Scientist: The target is a carrier domain-containing protein from Pseudonocardiaceae, and the binder is a nanobody, numbered sequentially along its chain.

Target: MPTPAFDSILLRHLRFAPDGQPLEPDASLRELGLDSMRSVELLFDLEDHYQVTLDEEALNAATFATPRSLYDAVLRAGGSESGALAS

Starting design: QVQLVESGGGLVQSGDSLRLSCTASGRSISGFTMGWYRQAPGKRRELVADINSGGIANYADSVKGRFTISRDNTKDTVYLQMNSLKPEDTAVYYCNALDEDAINMYWGKGTQVTVSS

The predicted pose of the binder on its target:
């Protein structure tokens, strides 16, 4: 389940994010204004925040389809909320 | 579906020039924004330059005036001409293809550029 910390990073890259409403975990990121160029910037912000690197199998349209699918890819790469703050 | 292969990296001295090439196979690059990113050890991968399907180029401030990106859609190839190279340009350089109509991105495996002082 995506966390508020994850959602705050994601929202920076969505052109049409709703004012004051939480992101639905299964909402279409493309319909919220994510495009390929923004997804590269989003990828780098997530990798920096969570201290992970997504491999090439994760860099596809299915991964970037929803908040849930993207968050799950971060977790599969070894990210965690505690790991993002600890070192 | 799209495979990107970089070439042209190597070891050079400060002030030298290099030309990187990236050739795509599987699909035409005509609908893609093509780009070059680089990653030095211990640093975040950063945009160096990109060029959209209409030929409009953008550059990172650190390379403006020294690097030139170009594309040849008939050969499905994108180039990075790197002039006046500096030691801080040392990195693995990655080719990137971004589909302008869908959320799909493709990366090459990278080519090492090393600039000695």
């Amino acid at each position: 389940m995506p966390t508020p910390a994850f959602d705050s990073i994601l929202l920076r890259h969505l052109r049409f994010a709703p004012d004051g409403q939480p992101l639905e975990p299964d909402a279409s990121l493309r319909e919220l204004g994510l495009d390929s160029m923004r997804s590269v910037e989003l990828l780098f912000d997530l990798e920096d925040h969570y201290q992970v690197t997504l491999d090439e199998e994760a860099l596809n349209a299915a991964t970037f389809a929803t908040p849930r699918s993207l968050y799950d890819a971060v977790l599969r790469a070894g990210g965690s909320e505690s790991g993002a703050l600890a070192s | 579906q799209v495979q990107l292969v970089e070439s042209g990296g190597g070891l050079v001295q400060s002030g030298d020039s290099l030309r990187l090439s990236c050739t795509a196979s599987g699909r035409s690059i005509s609908g893609f924004t093509m780009g070059w990113y680089r990653q030095a050890p211990g640093k975040r991968r950063e945009l160096v330059a990109d060029i959209n399907s209409g030929g409009i180029a953008n550059y990172a401030d650190s390379v403006k005036g020294r690097f030139t990106i170009s594309r040849d859609n008939t050969k499905d190839t994108v180039y990075l001409q790197m002039n006046s190279l500096k030691p801080e340009d040392t990195a693995v350089y990655y080719c990137n293809a971004l589909d302008e109509d869908a959320i799909n991105m493709y990366w090459g495996k990278g080519t090492q550029v090393t600039v000695s002082s």

How does the nanobody sit?

Colleague: Every structure and binding change here is computed, with each variant judged by a model's prediction of its interface rather than by measurement. The nanobody uses its framework and its CDR3 loop. Framework residues Tyr37 and Trp107 cover the target's helical Val40 and Phe44. Arg44 and Arg45 also lie against that phenylalanine, and Arg44 forms a salt bridge with the target's Asp45.

In CDR3, Leu98 rests on the target's Ser36, Met37 and Val40, Ile103 on Leu34 and Phe64, and Met105 on Ser39, Val40, Leu59 and Phe64. The backbones of Asp99 and Ala102 hydrogen-bond to the target's Ser36, and that of Asp101 to Arg30.

Scientist: What does Ala102→Pro do in CDR3?

Colleague: It is predicted to be beneficial. Proline has no backbone NH to donate, and the bond from this position to the target's Ser36 gives way to contact with Ala61. The binder's Asp99 also lets go of Ser36, and Ile103 leaves Phe64, but Glu100 now hydrogen-bonds to Ser36's side chain and backbone. Proline's rigid ring may hold the loop in a shape that brings Glu100 into play. This variant becomes the parent, the design that new swaps are made in and compared with.

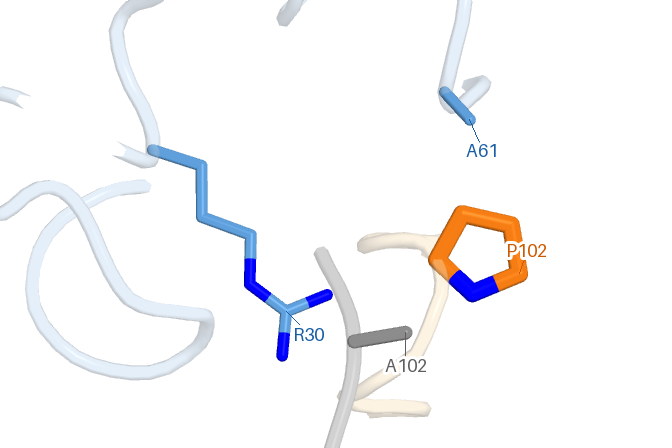
Ala102→Pro near the target's Arg30 and Ala61, with the old side chain in gray, the new one in orange and target residues in blue. Here and below, any dashes link polar atoms that lie close in one sampled model; only those that persist from model to model count as bonds in the text.

Scientist: And Met105→Ile, farther along the loop?

Colleague: That comes out neutral in the prediction. Isoleucine covers the same hydrophobic patch and adds a backbone-to-backbone hydrogen bond with the target's Leu59. The binder's Asn104 trades its bond to Ala61 for contact with Asn60, while Glu100 and Ile103 each lose some contact. Gains and losses may cancel, and the parent keeps methionine.

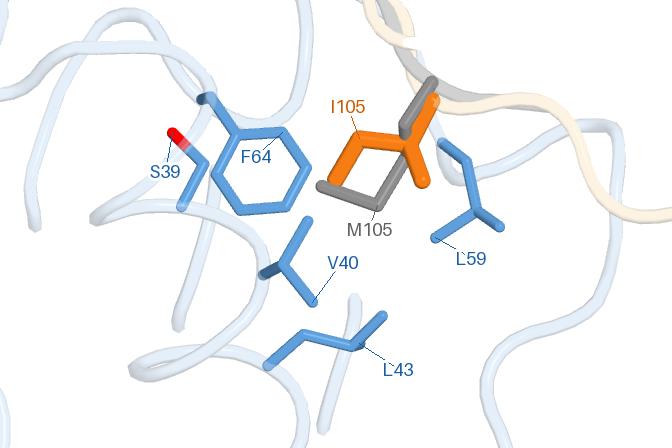
Met105→Ile beside the target's Ser39, Val40, Leu43, Leu59 and Phe64.

Scientist: What about Pro102→Tyr?

Colleague: Expect a weaker binder. The loop returns to much of its starting pattern: the backbones at positions 99 and 102 bond to the target's Ser36, and Glu100 loses its hold there. Since alanine and tyrosine share this pattern, proline's value probably lies in shaping the backbone.

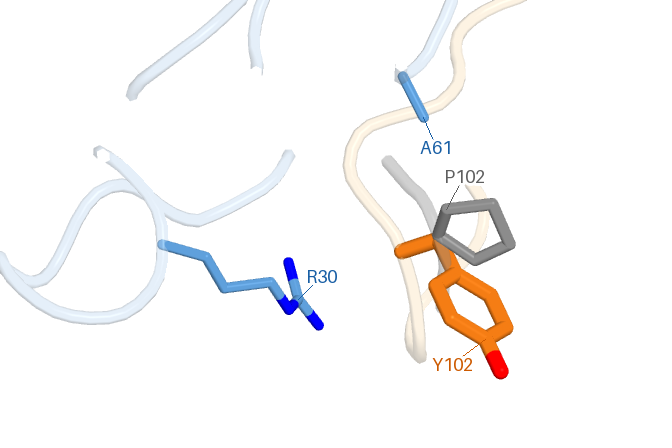
Pro102→Tyr with the target's Arg30 and Ala61.

Scientist: How does Ile103→Tyr fare next door?

Colleague: The swap is predicted to be deleterious. Isoleucine lies against the target's Leu34, Asp35 and Ser36. Tyrosine keeps the backbone bond to Ala61, reaches Arg30 and hydrogen-bonds to Leu34's backbone, but it leaves Ser36, and the binder's Glu100 loses part of its grip on that serine. The larger ring may gain its contacts at the expense of the loop's fit.

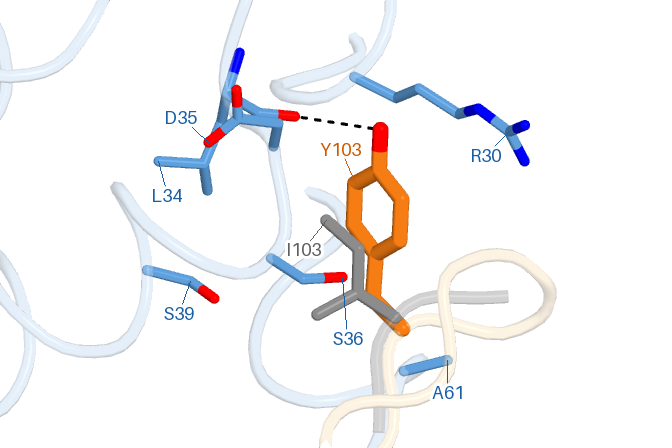
Ile103→Tyr among the target's Arg30, Leu34, Asp35, Ser36, Ser39 and Ala61.

Scientist: Suppose we take Glu100→Leu, also in CDR3.

Colleague: This variant is expected to be a weaker binder. Leucine's side chain cannot hydrogen-bond, and it only grazes the target's Ser36. The binder's Asp99 regains its backbone bond there, apparently too little to compensate. Ser36 sits at the start of a helix, where exposed backbone NH groups generally suit a carboxylate.

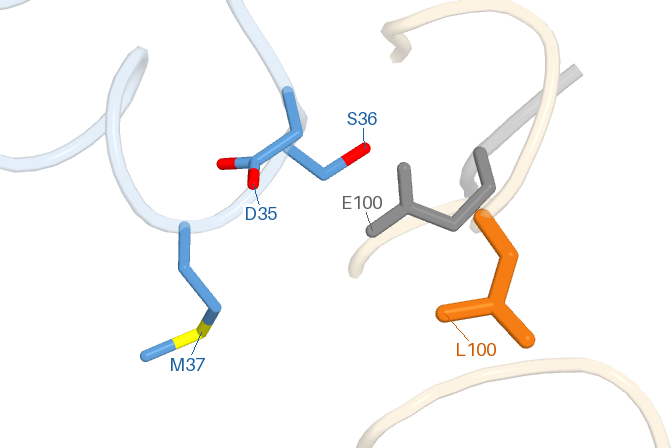
Glu100→Leu next to the target's Asp35, Ser36 and Met37.

Scientist: What happens with Leu98→Tyr + Asp99→Glu + Asn104→Pro, all in CDR3?

Colleague: Together they are predicted to be strongly deleterious. In the parent, Leu98 covers the target's Ser36, Met37 and Val40, Asp99 skims Ser36, and Asn104 bonds to Ala61's backbone. The variant cannot be placed reliably on the target, so its contacts are unknown and no single swap can be blamed.

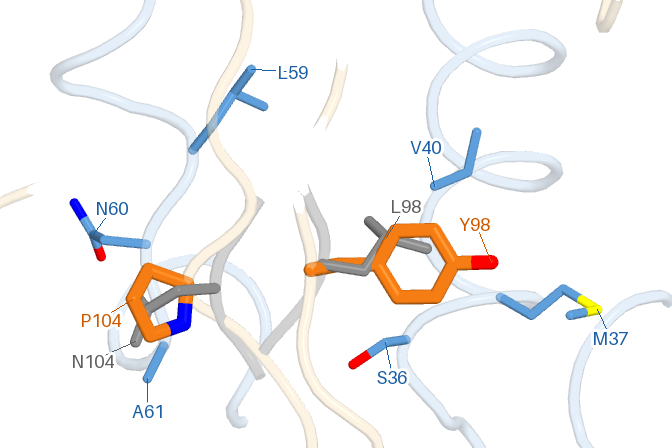
Leu98→Tyr and Asn104→Pro, with the target's Ser36, Met37, Val40, Leu59, Asn60 and Ala61.

Scientist: And Leu98→Ser on its own?

Colleague: The prediction is for a weaker binder. Serine loses the target's Met37 and hardly reaches Ser36 or Val40. The binder's Ile103 shifts from Ser36 to Phe64, and Asn104 meets Asn60. Serine is probably too short to fill the space leucine occupies.

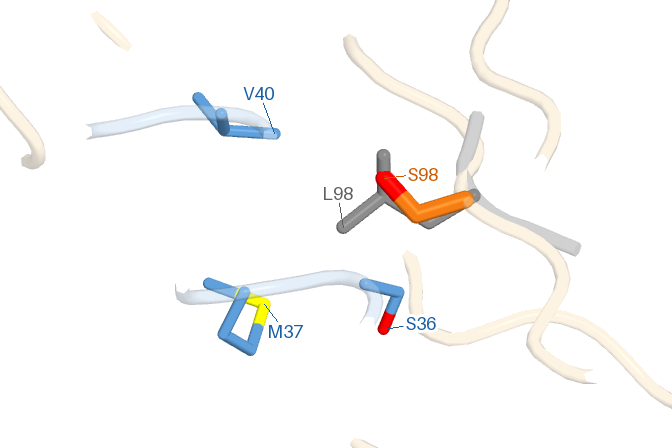
Leu98→Ser facing the target's Ser36, Met37 and Val40.

Scientist: What does Glu100→Tyr give?

Colleague: It gives what is expected to be a much weaker binder. Glutamate's hydrogen bonds to the target's Ser36 vanish, and the ring makes only glancing contact. As with leucine, losing the carboxylate seems costly, though the contacts do not settle why tyrosine costs more.

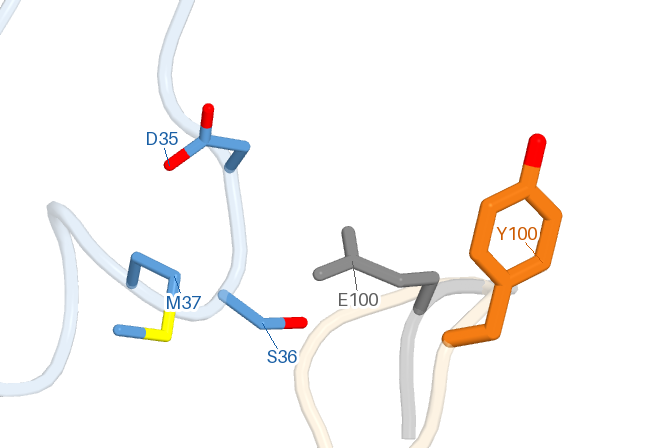
Glu100→Tyr by the target's Asp35, Ser36 and Met37.

Scientist: How about the neighboring swaps Leu98→Lys + Asp99→Glu + Glu100→Ala?

Colleague: The combination is predicted to be deleterious. Lysine retains leucine's contacts, and Glu99 stays as peripheral as the aspartate. Ala100 merely brushes the target's Arg30 and Ser36, while the binder's Ile103 moves from Ser36 to Phe64. The missing hydrogen bonds at position 100 fit the earlier results, but the three effects cannot be separated.

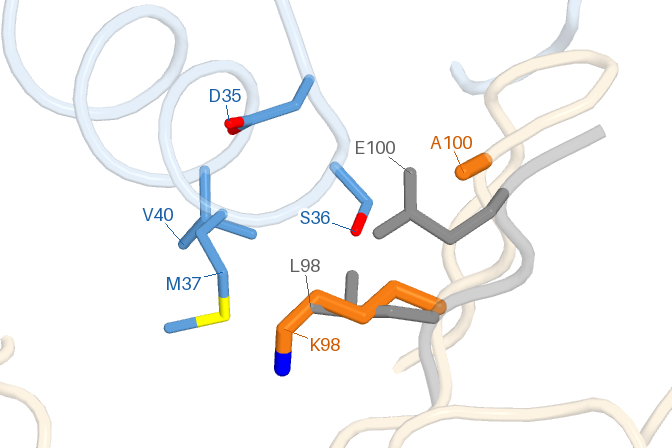
Leu98→Lys and Glu100→Ala near the target's Asp35, Ser36, Met37 and Val40.

Scientist: What does Leu98→Tyr do by itself?

Colleague: Its predicted effect is strongly deleterious. Tyrosine meets the same target residues as leucine, but the binder's Glu100 loses its close contact and its bond with Ser36's side chain. The bulky ring may displace that part of the loop. This swap could therefore account for much of the loss in the earlier triple containing it.

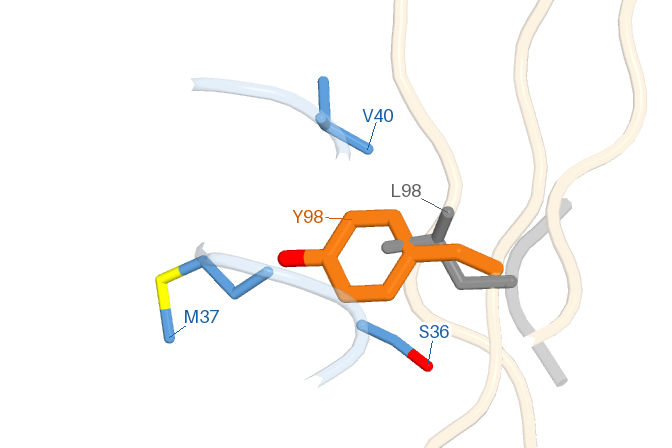
Leu98→Tyr against the target's Ser36, Met37 and Val40.

Scientist: Now take Thr33→Ile + Ile103→Leu + Met105→Ile, spanning CDR1 and CDR3.

Colleague: That variant is expected to be a stronger binder. Thr33 has no lasting contact, whereas Ile33 reaches the target's Met37, a natural partner for a hydrophobic side chain. Leu103 leaves Leu34 and Asp35 and nestles against Ser36, Ser39, Ala61 and Phe64. Ile105 keeps methionine's patch and again adds the backbone bond to Leu59. The binder's Pro102 and Asn104 both let go of Ala61.

Better hydrophobic fit is a plausible cause. Met105→Ile alone is predicted to be neutral, so the gain probably involves the other swaps, but neither is isolated. All three join Pro102 in the new parent.

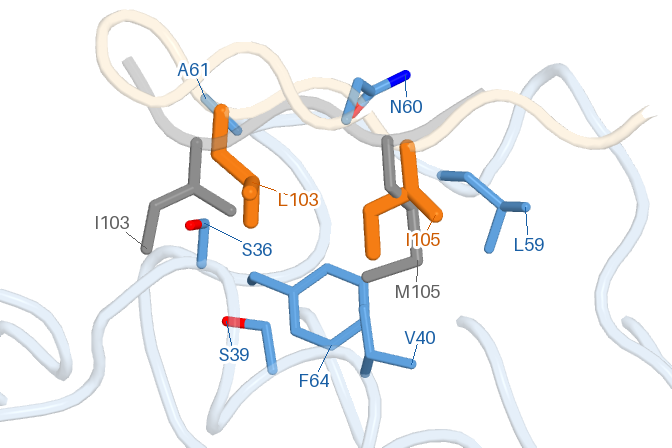
Ile103→Leu and Met105→Ile with the target's Ser36, Ser39, Val40, Leu59, Asn60, Ala61 and Phe64.

Scientist: From that parent, what about Leu98→Val + Asp101→Asn + Leu103→Met in CDR3?

Colleague: A much weaker binder is expected. The shorter valine keeps the target's Ser36 but loses Met37 and Val40. Uncharged Asn101 gives up the salt bridge that Asp101 makes with Arg30 in this parent, and Met103 loses Ser39. Any of these could contribute.

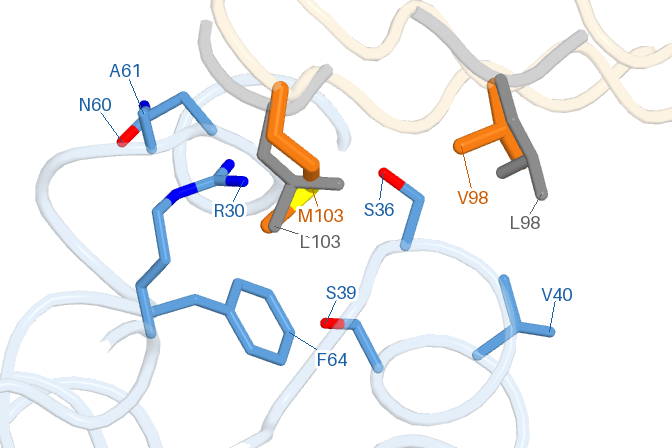
Leu98→Val and Leu103→Met with the target's Arg30, Ser36, Ser39, Val40, Ala61 and Phe64.

Scientist: And the single swap Leu98→Met?

Colleague: It is predicted to be strongly deleterious. Methionine touches the same target residues as leucine, and the only visible loss is between the binder's Ile33 and the target's Met37. That hardly explains so large a drop, but hydrophobicity alone seems insufficient here.

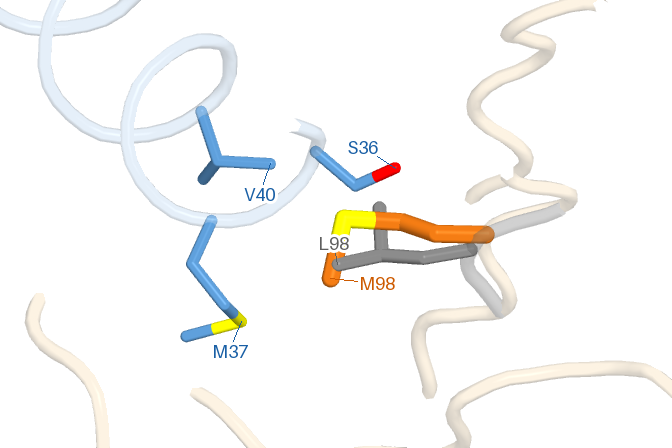
Leu98→Met beside the target's Ser36, Met37 and Val40.

Scientist: How does Ile105→Leu compare?

Colleague: This one is expected to bind much more weakly. Leucine keeps the target's Val40 and Leu59, including the backbone bond, but loses Ser39 and Phe64. The binder's Glu100 also drops a hydrogen bond to Ser36. Methionine and isoleucine both span the whole patch, so leucine's branching probably fits it poorly.

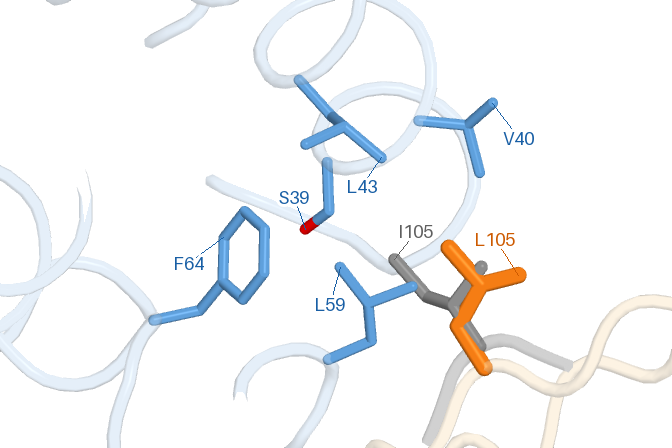
Ile105→Leu amid the target's Ser39, Val40, Leu43, Leu59 and Phe64.

Scientist: What is the result for Leu98→Gln?

Colleague: It is predicted to be neutral. Glutamine still lies against the target's Ser36 and Val40, and its amide hydrogen-bonds to Ser36 and to Met37's backbone. Those bonds, which methionine does not make, may offset the lost side-chain contact with Met37 and the binder's Ile105 slipping off Phe64. The parent keeps leucine.

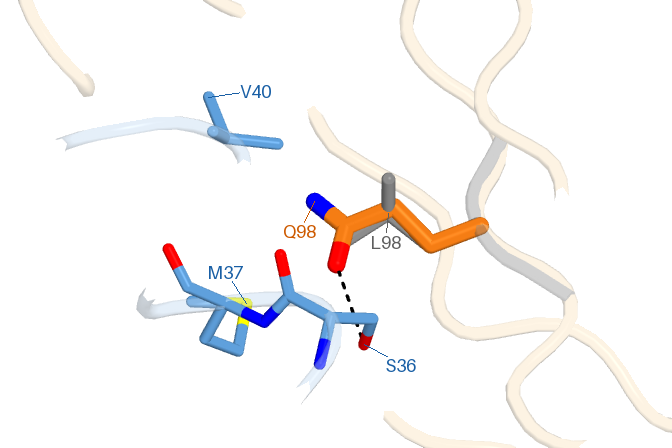
Leu98→Gln with the target's Ser36, Met37 and Val40.

Scientist: And Leu103→Tyr in this parent?

Colleague: The model predicts a strongly deleterious effect. Tyrosine retains leucine's contacts, reaches the target's Arg30 and hydrogen-bonds to Ser39, so the contacts do not explain the loss. Tyrosine now fares poorly here in two parents, which suggests the site prefers a smaller, aliphatic side chain.

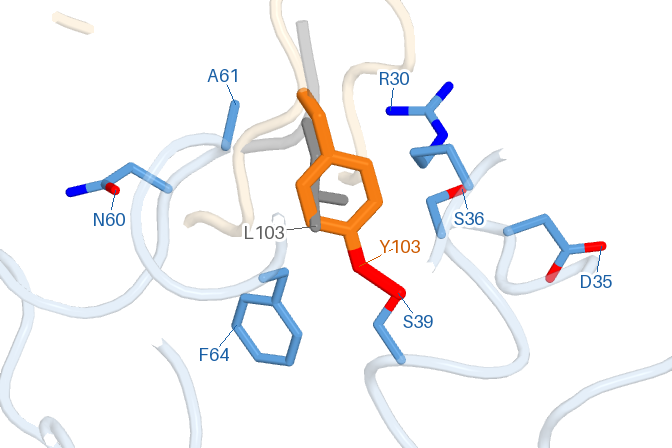
Leu103→Tyr among the target's Arg30, Asp35, Ser36, Ser39, Ala61 and Phe64.

Scientist: What does Glu100→Asp do?

Colleague: The swap is predicted to be beneficial. In this parent, glutamate touches the target's Ser36 and bonds to its side chain. Aspartate does the same, adds a bond to Ser36's backbone, and bonds to Arg30 through its own backbone. The binder's Leu103 also gains contact with Asn60. The shorter side chain probably seats the carboxylate more snugly at the start of the helix. Asp100 is carried into the parent.

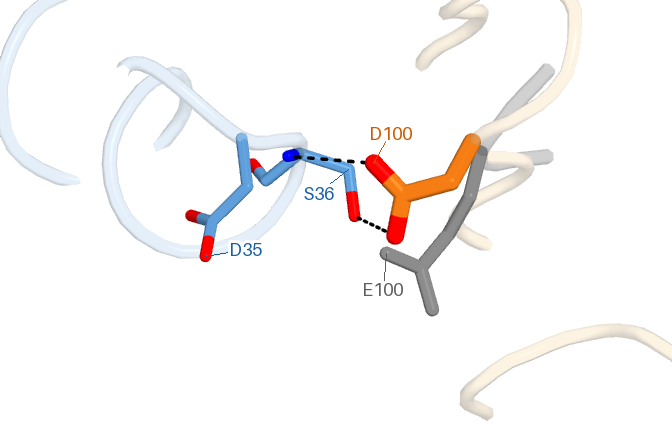
Glu100→Asp beside the target's Asp35 and Ser36.

Scientist: What about Gly54→Ser, in CDR2?

Colleague: Neutral is the prediction. Neither residue makes lasting contact with the target, so the added hydroxyl presumably has nothing there to engage. Glycine stays.

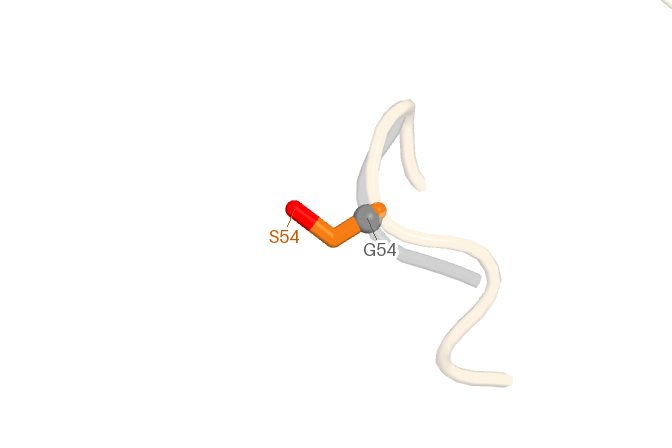
Gly54→Ser, with no target residue near enough to be drawn.

Scientist: And Phe32→Leu, in CDR1?

Colleague: The variant is expected to bind about as well as the parent. Unlike the neighboring Ile33, neither side chain at this position settles against the target, which probably explains the indifference. Phenylalanine stays.

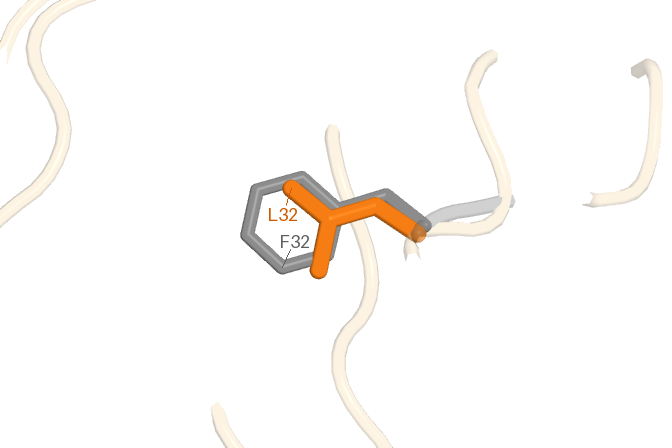
Phe32→Leu, with no target residue in drawing range.

Scientist: Which design comes out best overall?

Colleague: It carries Thr33→Ile + Glu100→Asp + Ala102→Pro + Ile103→Leu + Met105→Ile. It is expected to be a much stronger binder than the starting design, and its interface is predicted with confidence.

Final design: QVQLVESGGGLVQSGDSLRLSCTASGRSISGFIMGWYRQAPGKRRELVADINSGGIANYADSVKGRFTISRDNTKDTVYLQMNSLKPEDTAVYYCNALDDDPLNIYWGKGTQVTVSS

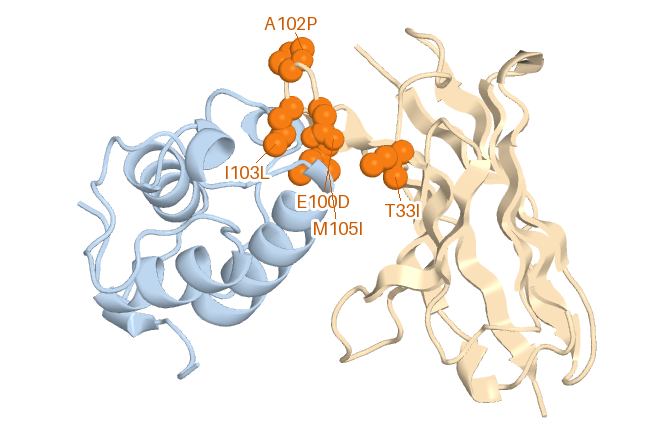
The whole final complex, with the target in pale blue, the binder in pale orange and the side chains that differ from the start as orange spheres.

Scientist: So what does this target want from a binder?

Colleague: The predictions favor closely fitted hydrophobic side chains around a polar anchor. The anchor is a carboxylate at binder position 100, preferably aspartate, bonding to the target's Ser36. Proline at 102 appears to shape the loop for it.

Position 98 favors leucine against the target's Met37 and Val40, or glutamine with compensating hydrogen bonds. Position 105 takes isoleucine or methionine across Ser39, Val40, Leu59 and Phe64. Leu103 against Ala61 and Phe64, and Ile33 against Met37, belong to the best design, though their separate contributions are unknown. Framework residues Tyr37, Arg44, Arg45 and Trp107 surround the target's Phe44 at both start and finish, but no variant tests them.

The predictions argue against tyrosine at binder positions 98, 100, 102 and 103, serine or methionine at 98, and leucine at 100 or 105. Here, keeping a residue hydrophobic or adding contacts is no guarantee of stronger predicted binding, and the fit of each side chain seems to matter more.